A binder for this site on the single-stranded DNA-binding protein from Pseudomonadota had to satisfy several kinds of chemistry at once. An exposed strand edge offered backbone hydrogen bonds, while the adjoining sheet set aliphatic and aromatic side chains among acidic and basic ones, which are costly to bury without a partner. All structures here were modelled, and every outcome is a prediction drawn from them rather than a measurement.

The target sequence was: MNSNRVTLIGKLLDDPKVRTIELRGGSSDIVSLWLEVRNGERVDRFTVEIYCPAQQEAAKAMRQGVRAEVTGALRHDRWKDKTTSKWIGKVFVAIDPAEGKIKSLGLADNL

The starting design, an 80-residue minibinder, was: HSYSKEEIREIVANKIETLEEEAEEEGEEEEGEGARIVRARLRVGDITVPFEVRPLFLFRLLRLLGRVLDAPEMTIYVDQ

A model of the two together, with the target as the first chain:
Amino acid sequence: MNSNRVTLIGKLLDDPKVRTIELRGGSSDIVSLWLEVRNGERVDRFTVEIYCPAQQEAAKAMRQGVRAEVTGALRHDRWKDKTTSKWIGKVFVAIDPAEGKIKSLGLADNL
Amino acid sequence: HSYSKEEIREIVANKIETLEEEAEEEGEEEEGEGARIVRARLRVGDITVPFEVRPLFLFRLLRLLGRVLDAPEMTIYVDQ
């Protein structure tokens, strides 16, 4: 049995970013969040990508400073930078339709 | 960061080459319809950059460009 699931609670550092592919038959979006998670003095920042339209609508309604609970899967993209010839890696959280969700927890006043 | 049109053009070209090299290393096959190239345009703010790409790379390219350019919005328009 394989498992790849993470839940994060944090604060959006930026307004959501939208990436779109427009085709003659329709369009597809990716919504990206920059999420800050604090645990004492430790601060981690994660990219969250949202692919499901229903969850994208929830995410687009958020703004910088809003707290969010994110459930998704960790993904690890790797590619080679042509200029430096070095491999670049990025871990991010993906919210897929069947298993992921995002929920607004309101503004971060109760930090 | 603000990027010039020329800088964005080079970034797009470099990332397409990276995706093509990655596919080749994984034992790709380039016969038939899978070798087709489409024309597309990337819009970031007021800048529009044309490029050509195999359709199977479009989604991965959008994700990769989104992480590099860090713009609030960007759109790939496919001409075919």

In the starting model, the binder's third strand paired with target V18, T20 and E22. Its second helix lay across the sheet, where binder R63 and R67 formed salt bridges with target E49 and D77, and its first helix reached target W79, K80 and K82. Each round applied mutations to the running best binder, initially this design.

Round 1 introduced I76V, and predicted affinity was much lower. Binder I76, in the third strand, had made backbone hydrogen bonds with target T20 and E22 and rested against I21. The variant could not be placed reliably. Valine suits strands and is only one carbon smaller, so the contacts did not readily explain so large a loss.

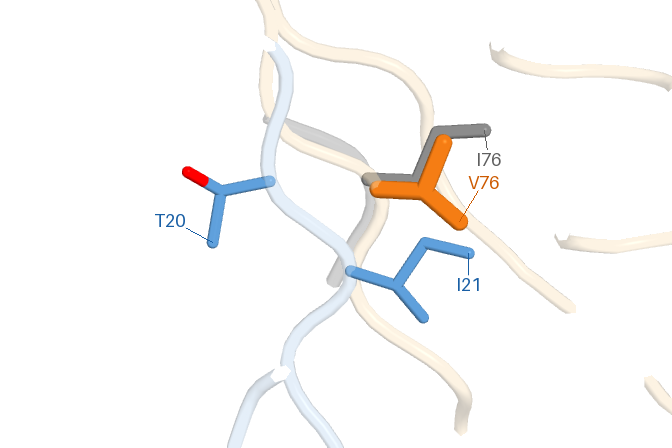
The I76V mutation is shown with the old side chain in gray, the new one in orange and target T20 and I21 in blue. Here and below, any dashes link polar atoms that lie close in one sampled model; the text counts only contacts that most of the models share.

In round 2, E22Q/F59W/M74G was predicted to be severely damaging, leaving no dependable binding geometry. Binder E22 had only grazed target R78, whereas F59 had covered target I30 and Y51, and M74 had paired with target V18 and T20. Flexible glycine may have loosened the strand, or tryptophan crowded the sheet, but the effects were inseparable.

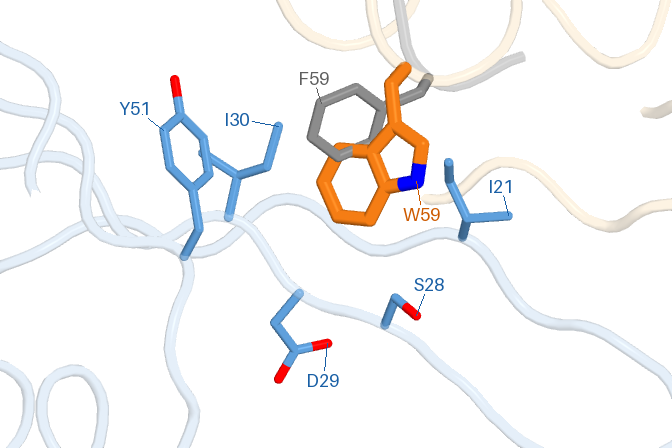
F59W is shown with target I21, S28, D29, I30 and Y51.

Round 3 combined E21H/E22K/L64S, with a negative predicted effect. Binder K22 gained contact with target W87, but H21 lost the salt bridge to target K82, and the small, polar S64 gave up leucine's contact with target W79. The losses plausibly outweighed the gain.

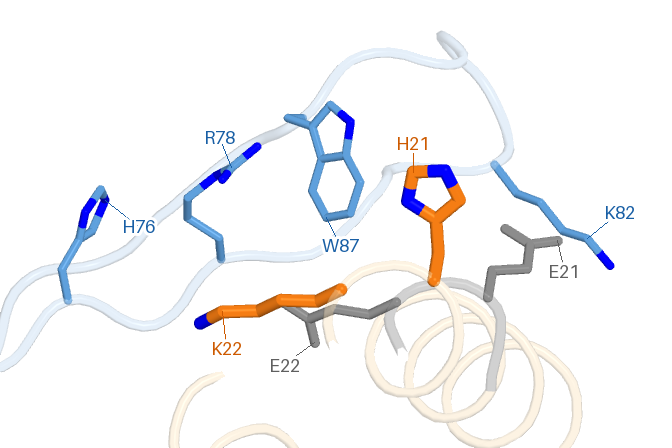
E22K and E21H appear beside target H76, R78, K82 and W87.

R67K, in round 4, was predicted to be tolerated, though it was not retained. Lysine preserved the salt bridges to target E49 and D77 and the contact with K90, suggesting that either cation could serve. Elsewhere, binder Q80 reached target R24, while binder I76 left target I21.

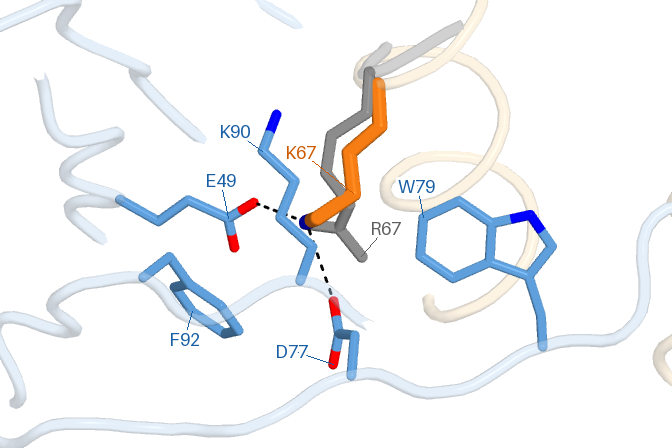
R67K is drawn with target E49, D77, W79, K90 and F92.

Round 5 tested L62F/P72Y, and the predicted effect was strongly negative. Binder L62, on the second helix, had nestled among target R19, T20, I21 and I30, while the loop residue P72 had bonded through its backbone to target V18 and R19. No convincing complex emerged, perhaps because phenylalanine fitted poorly or the loop lost proline's rigidity.

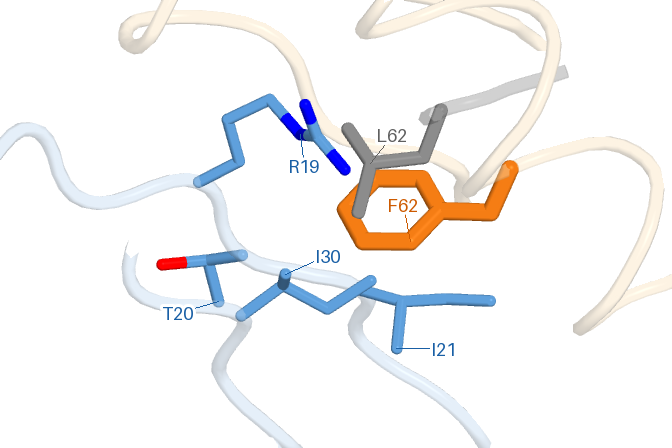
L62F is shown among target R19, T20, I21 and I30.

With E22Y/F59I/T75Q in round 6, predicted affinity was far lower. Binder Y22 lay against target R78 and W87, but I59 lost target Y51 and only brushed I21 and I30. Binder Q75 kept target T20 while losing target E22. Either loss could have contributed.

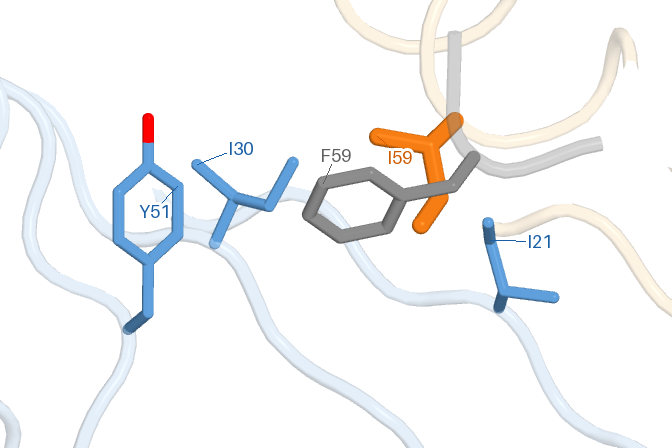
F59I appears with target I21, I30 and Y51.

Round 7 brought L64M/E73W/V78N, which was predicted to be damaging. Binder M64 still met target W79, and W73 leaned on target V18. Binder N78 kept its backbone pairing but lost target L23, a poor partner for a polar amide. The bond from binder P72 to target R19 also vanished, and no single cause could be assigned.

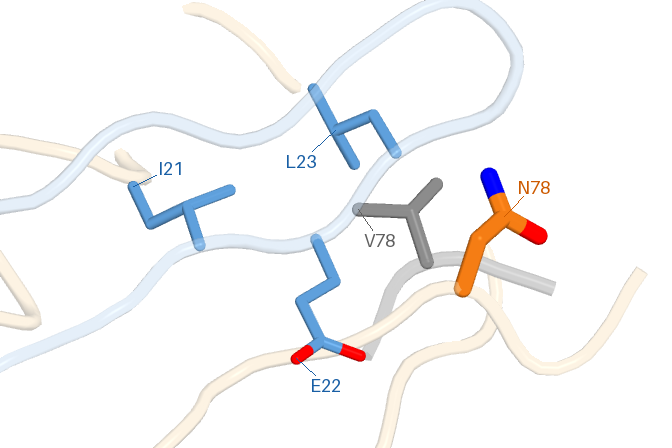
V78N is shown alongside target I21, E22 and L23.

For F59Y in round 8, the predicted effect was neutral, and the running best stood. Tyrosine held target I30 and Y51 and added I21, which binder I76 no longer touched. The shared six-membered ring probably preserved the fit.

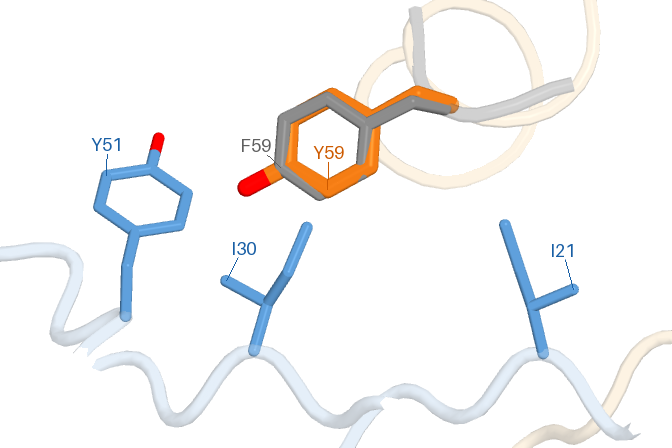
F59Y is drawn beside target I21, I30 and Y51.

Round 9 paired L58F/I76N, giving much lower predicted affinity and no trustworthy placement. Binder L58 had scarcely reached target I21, whereas I76 belonged to the paired strand. Asparagine favors strands less than isoleucine does, and with round 1 this suggested a sensitive position 76, although L58F could also have mattered.

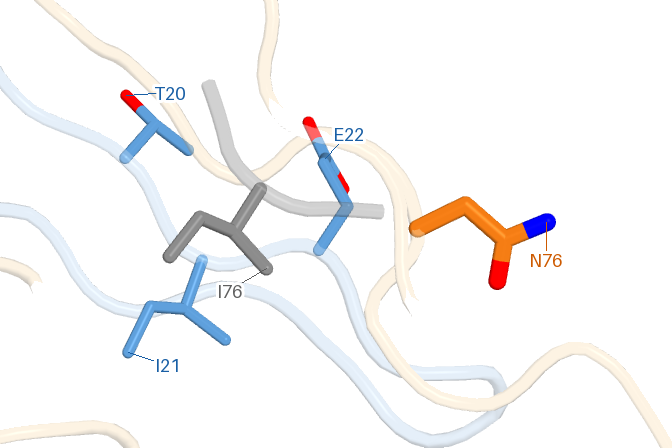
I76N is shown with target T20, I21 and E22, with the variant superimposed on the earlier design's pose.

In round 10, E17R/E25R had a negative predicted effect. Both mutations reversed charges on the first helix. Binder R17 lost glutamate's salt bridge to target K82, and R25 only skimmed target W87. Added positive charge near the target's lysines was a plausible cause.

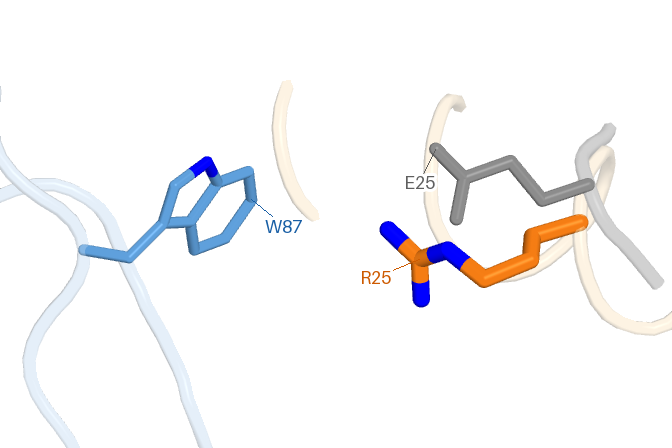
E25R appears near target W87, with the old binder superimposed on the new pose.

Round 11 applied T75Q alone, and it was predicted to be highly damaging. Binder T75 had contacted target T20 and E22, and the variant had no reliable bound arrangement. Threonine's short, β-branched side chain may have supported the strand better than glutamine. This mutation might also have sufficed for the loss in round 6.

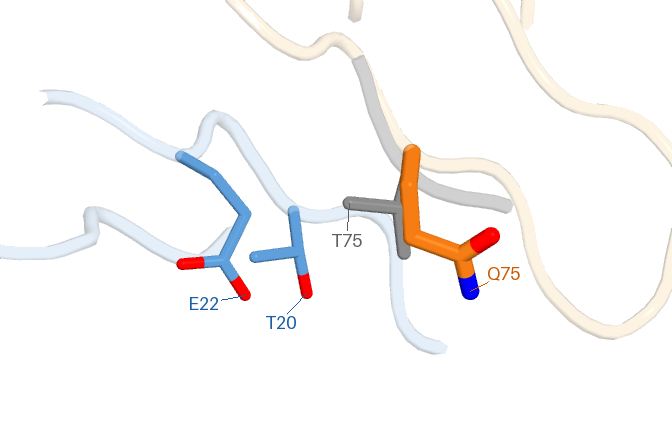
T75Q is shown with target T20 and E22.

After Y77R in round 12, predicted affinity was essentially unchanged, and the mutation was not kept. Arginine maintained contact with target E22 and added a salt bridge to it, while binder I76 lost target I21. The cost of desolvating the charges may have offset their attraction.

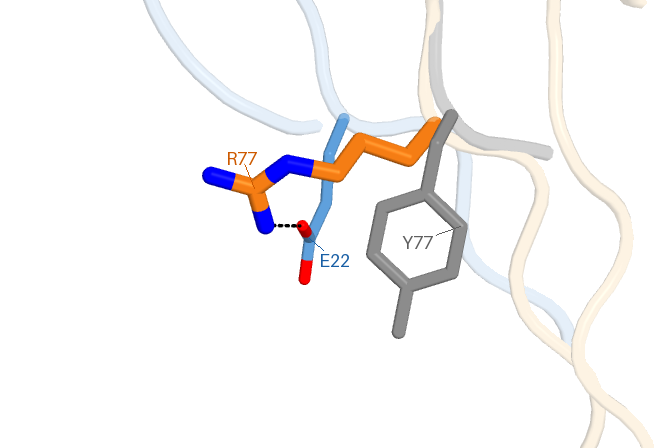
Y77R is drawn next to target E22.

Round 13 introduced T18W/R63Y/V78K, with a sharply negative predicted effect. Binder T18 had engaged target W79 and K80, R63 had bridged target E49 and D77, and V78 had touched target L23. Bulk or charge thus changed in three parts of the interface, and without a credible model of the complex their shares remained unknown.

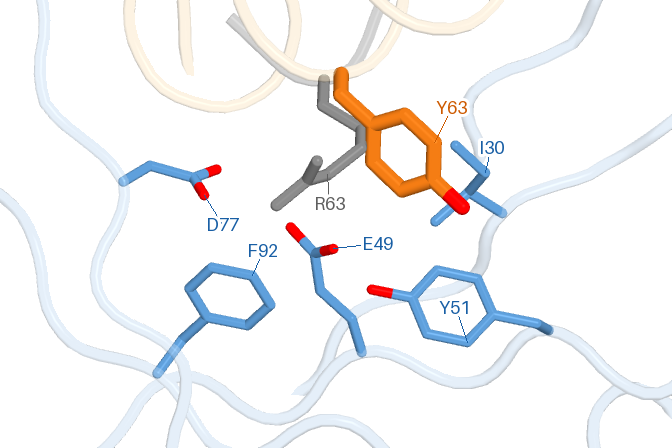
R63Y appears among target I30, E49, Y51, D77 and F92.

In round 14, R67I/M74I was predicted to be advantageous and became the running best. Binder I67 surrendered the salt bridges to target E49 and D77 but kept K90 and gained W79. Binder I74 retained methionine's backbone pairing and contact with target R19. Nonpolar packing at 67 or a stronger strand preference at 74 could have explained the gain, which came despite binder I76 losing target I21.

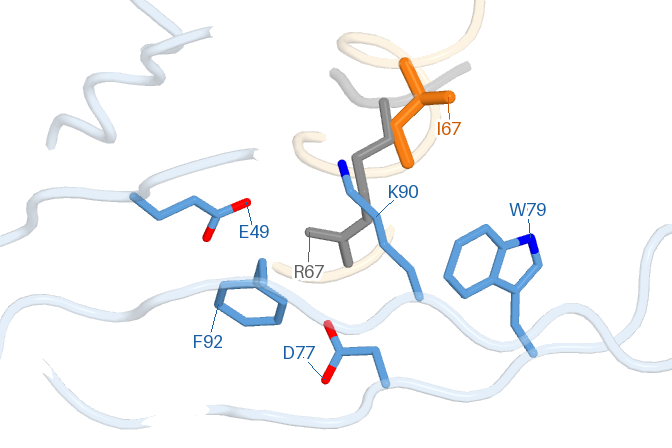
R67I is shown with target E49, D77, W79, K90 and F92.

Round 15 added T18D/R63I to that design, and predicted affinity was far lower. Binder position 18 made only glancing contacts before and after. Binder I63 kept target I30 but lost F92 and the salt bridges to E49 and D77. With binder R67 already gone, those acids may have lacked a partner, although T18D could not be excluded.

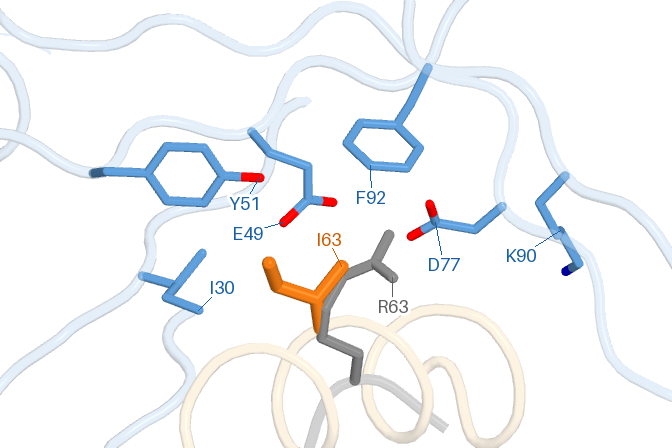
R63I is drawn with target I30, E49, Y51, D77, K90 and F92.

For I67W in round 16, the predicted effect was positive, and the mutation was carried forward. Tryptophan spread across target E49, D77, W79, K90 and F92 and hydrogen-bonded to E49. Binder R60 also gained a salt bridge to target D77 and a hydrogen bond to the R78 backbone. Indole, a broad ring bearing a hydrogen-bond donor, apparently suited this mixed patch better than isoleucine or either cation.

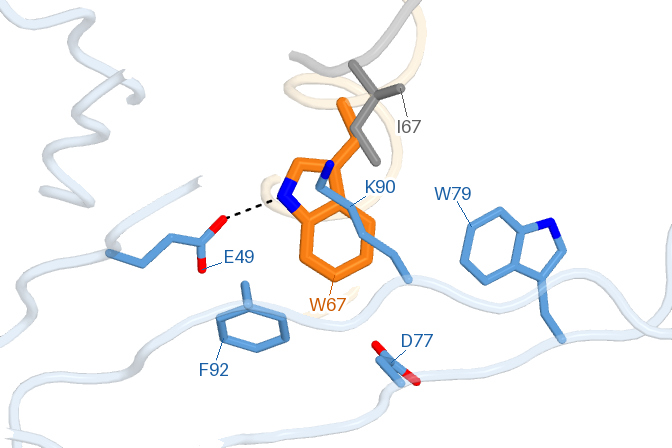
I67W appears amid target E49, D77, W79, K90 and F92.

Round 17 tested K15Y/E28V/E30L, and predicted affinity was higher, so all three were retained. Binder Y15 only grazed target W79, as lysine had, and the loop residues V28 and L30 made no persistent target contact. Binder T75 picked up target E22, while binder R63 lost target F92. These contacts did not explain the improvement.

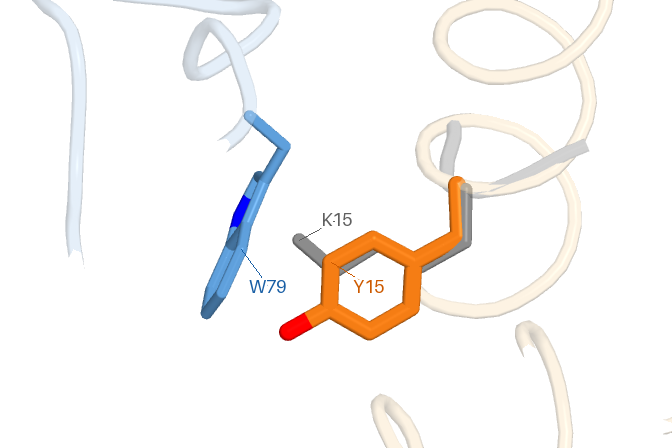
K15Y is shown near target W79.

The overall best design carried K15Y/E28V/E30L/R67W/M74I, with a confidently modelled interface and much higher predicted affinity than the start. Its sequence was: HSYSKEEIREIVANYIETLEEEAEEEGVELEGEGARIVRARLRVGDITVPFEVRPLFLFRLLRLLGWVLDAPEITIYVDQ

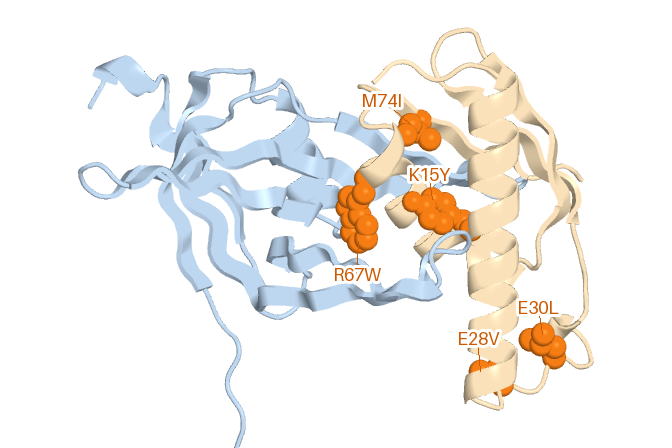
The whole final complex is shown with the target in pale blue, the binder in pale orange and side chains differing from the start as orange spheres.

Taken together, the predictions favored a binder strand paired with target V18, T20 and E22, carrying the β-branched residues I74, T75, I76 and V78. On the binder's second helix, they favored phenylalanine or tyrosine at 59 against target I30 and Y51, leucines at 62 and 64, and arginine at 63 beside target D77, although the evidence for the last three came from combined mutations. Tryptophan at binder 67 gave the only gain traced to a single mutation, meeting aromatic and acidic neighbors together. On the first helix, the preferred designs kept an acidic E17 facing target K82.

The predictions disfavored shortening binder I76 or placing glutamine at 75, along with combinations that put glycine or asparagine in the paired strand, removed R63, or reversed charges on the first helix. Extra salt bridges or peripheral aromatic contacts did not reliably raise predicted affinity.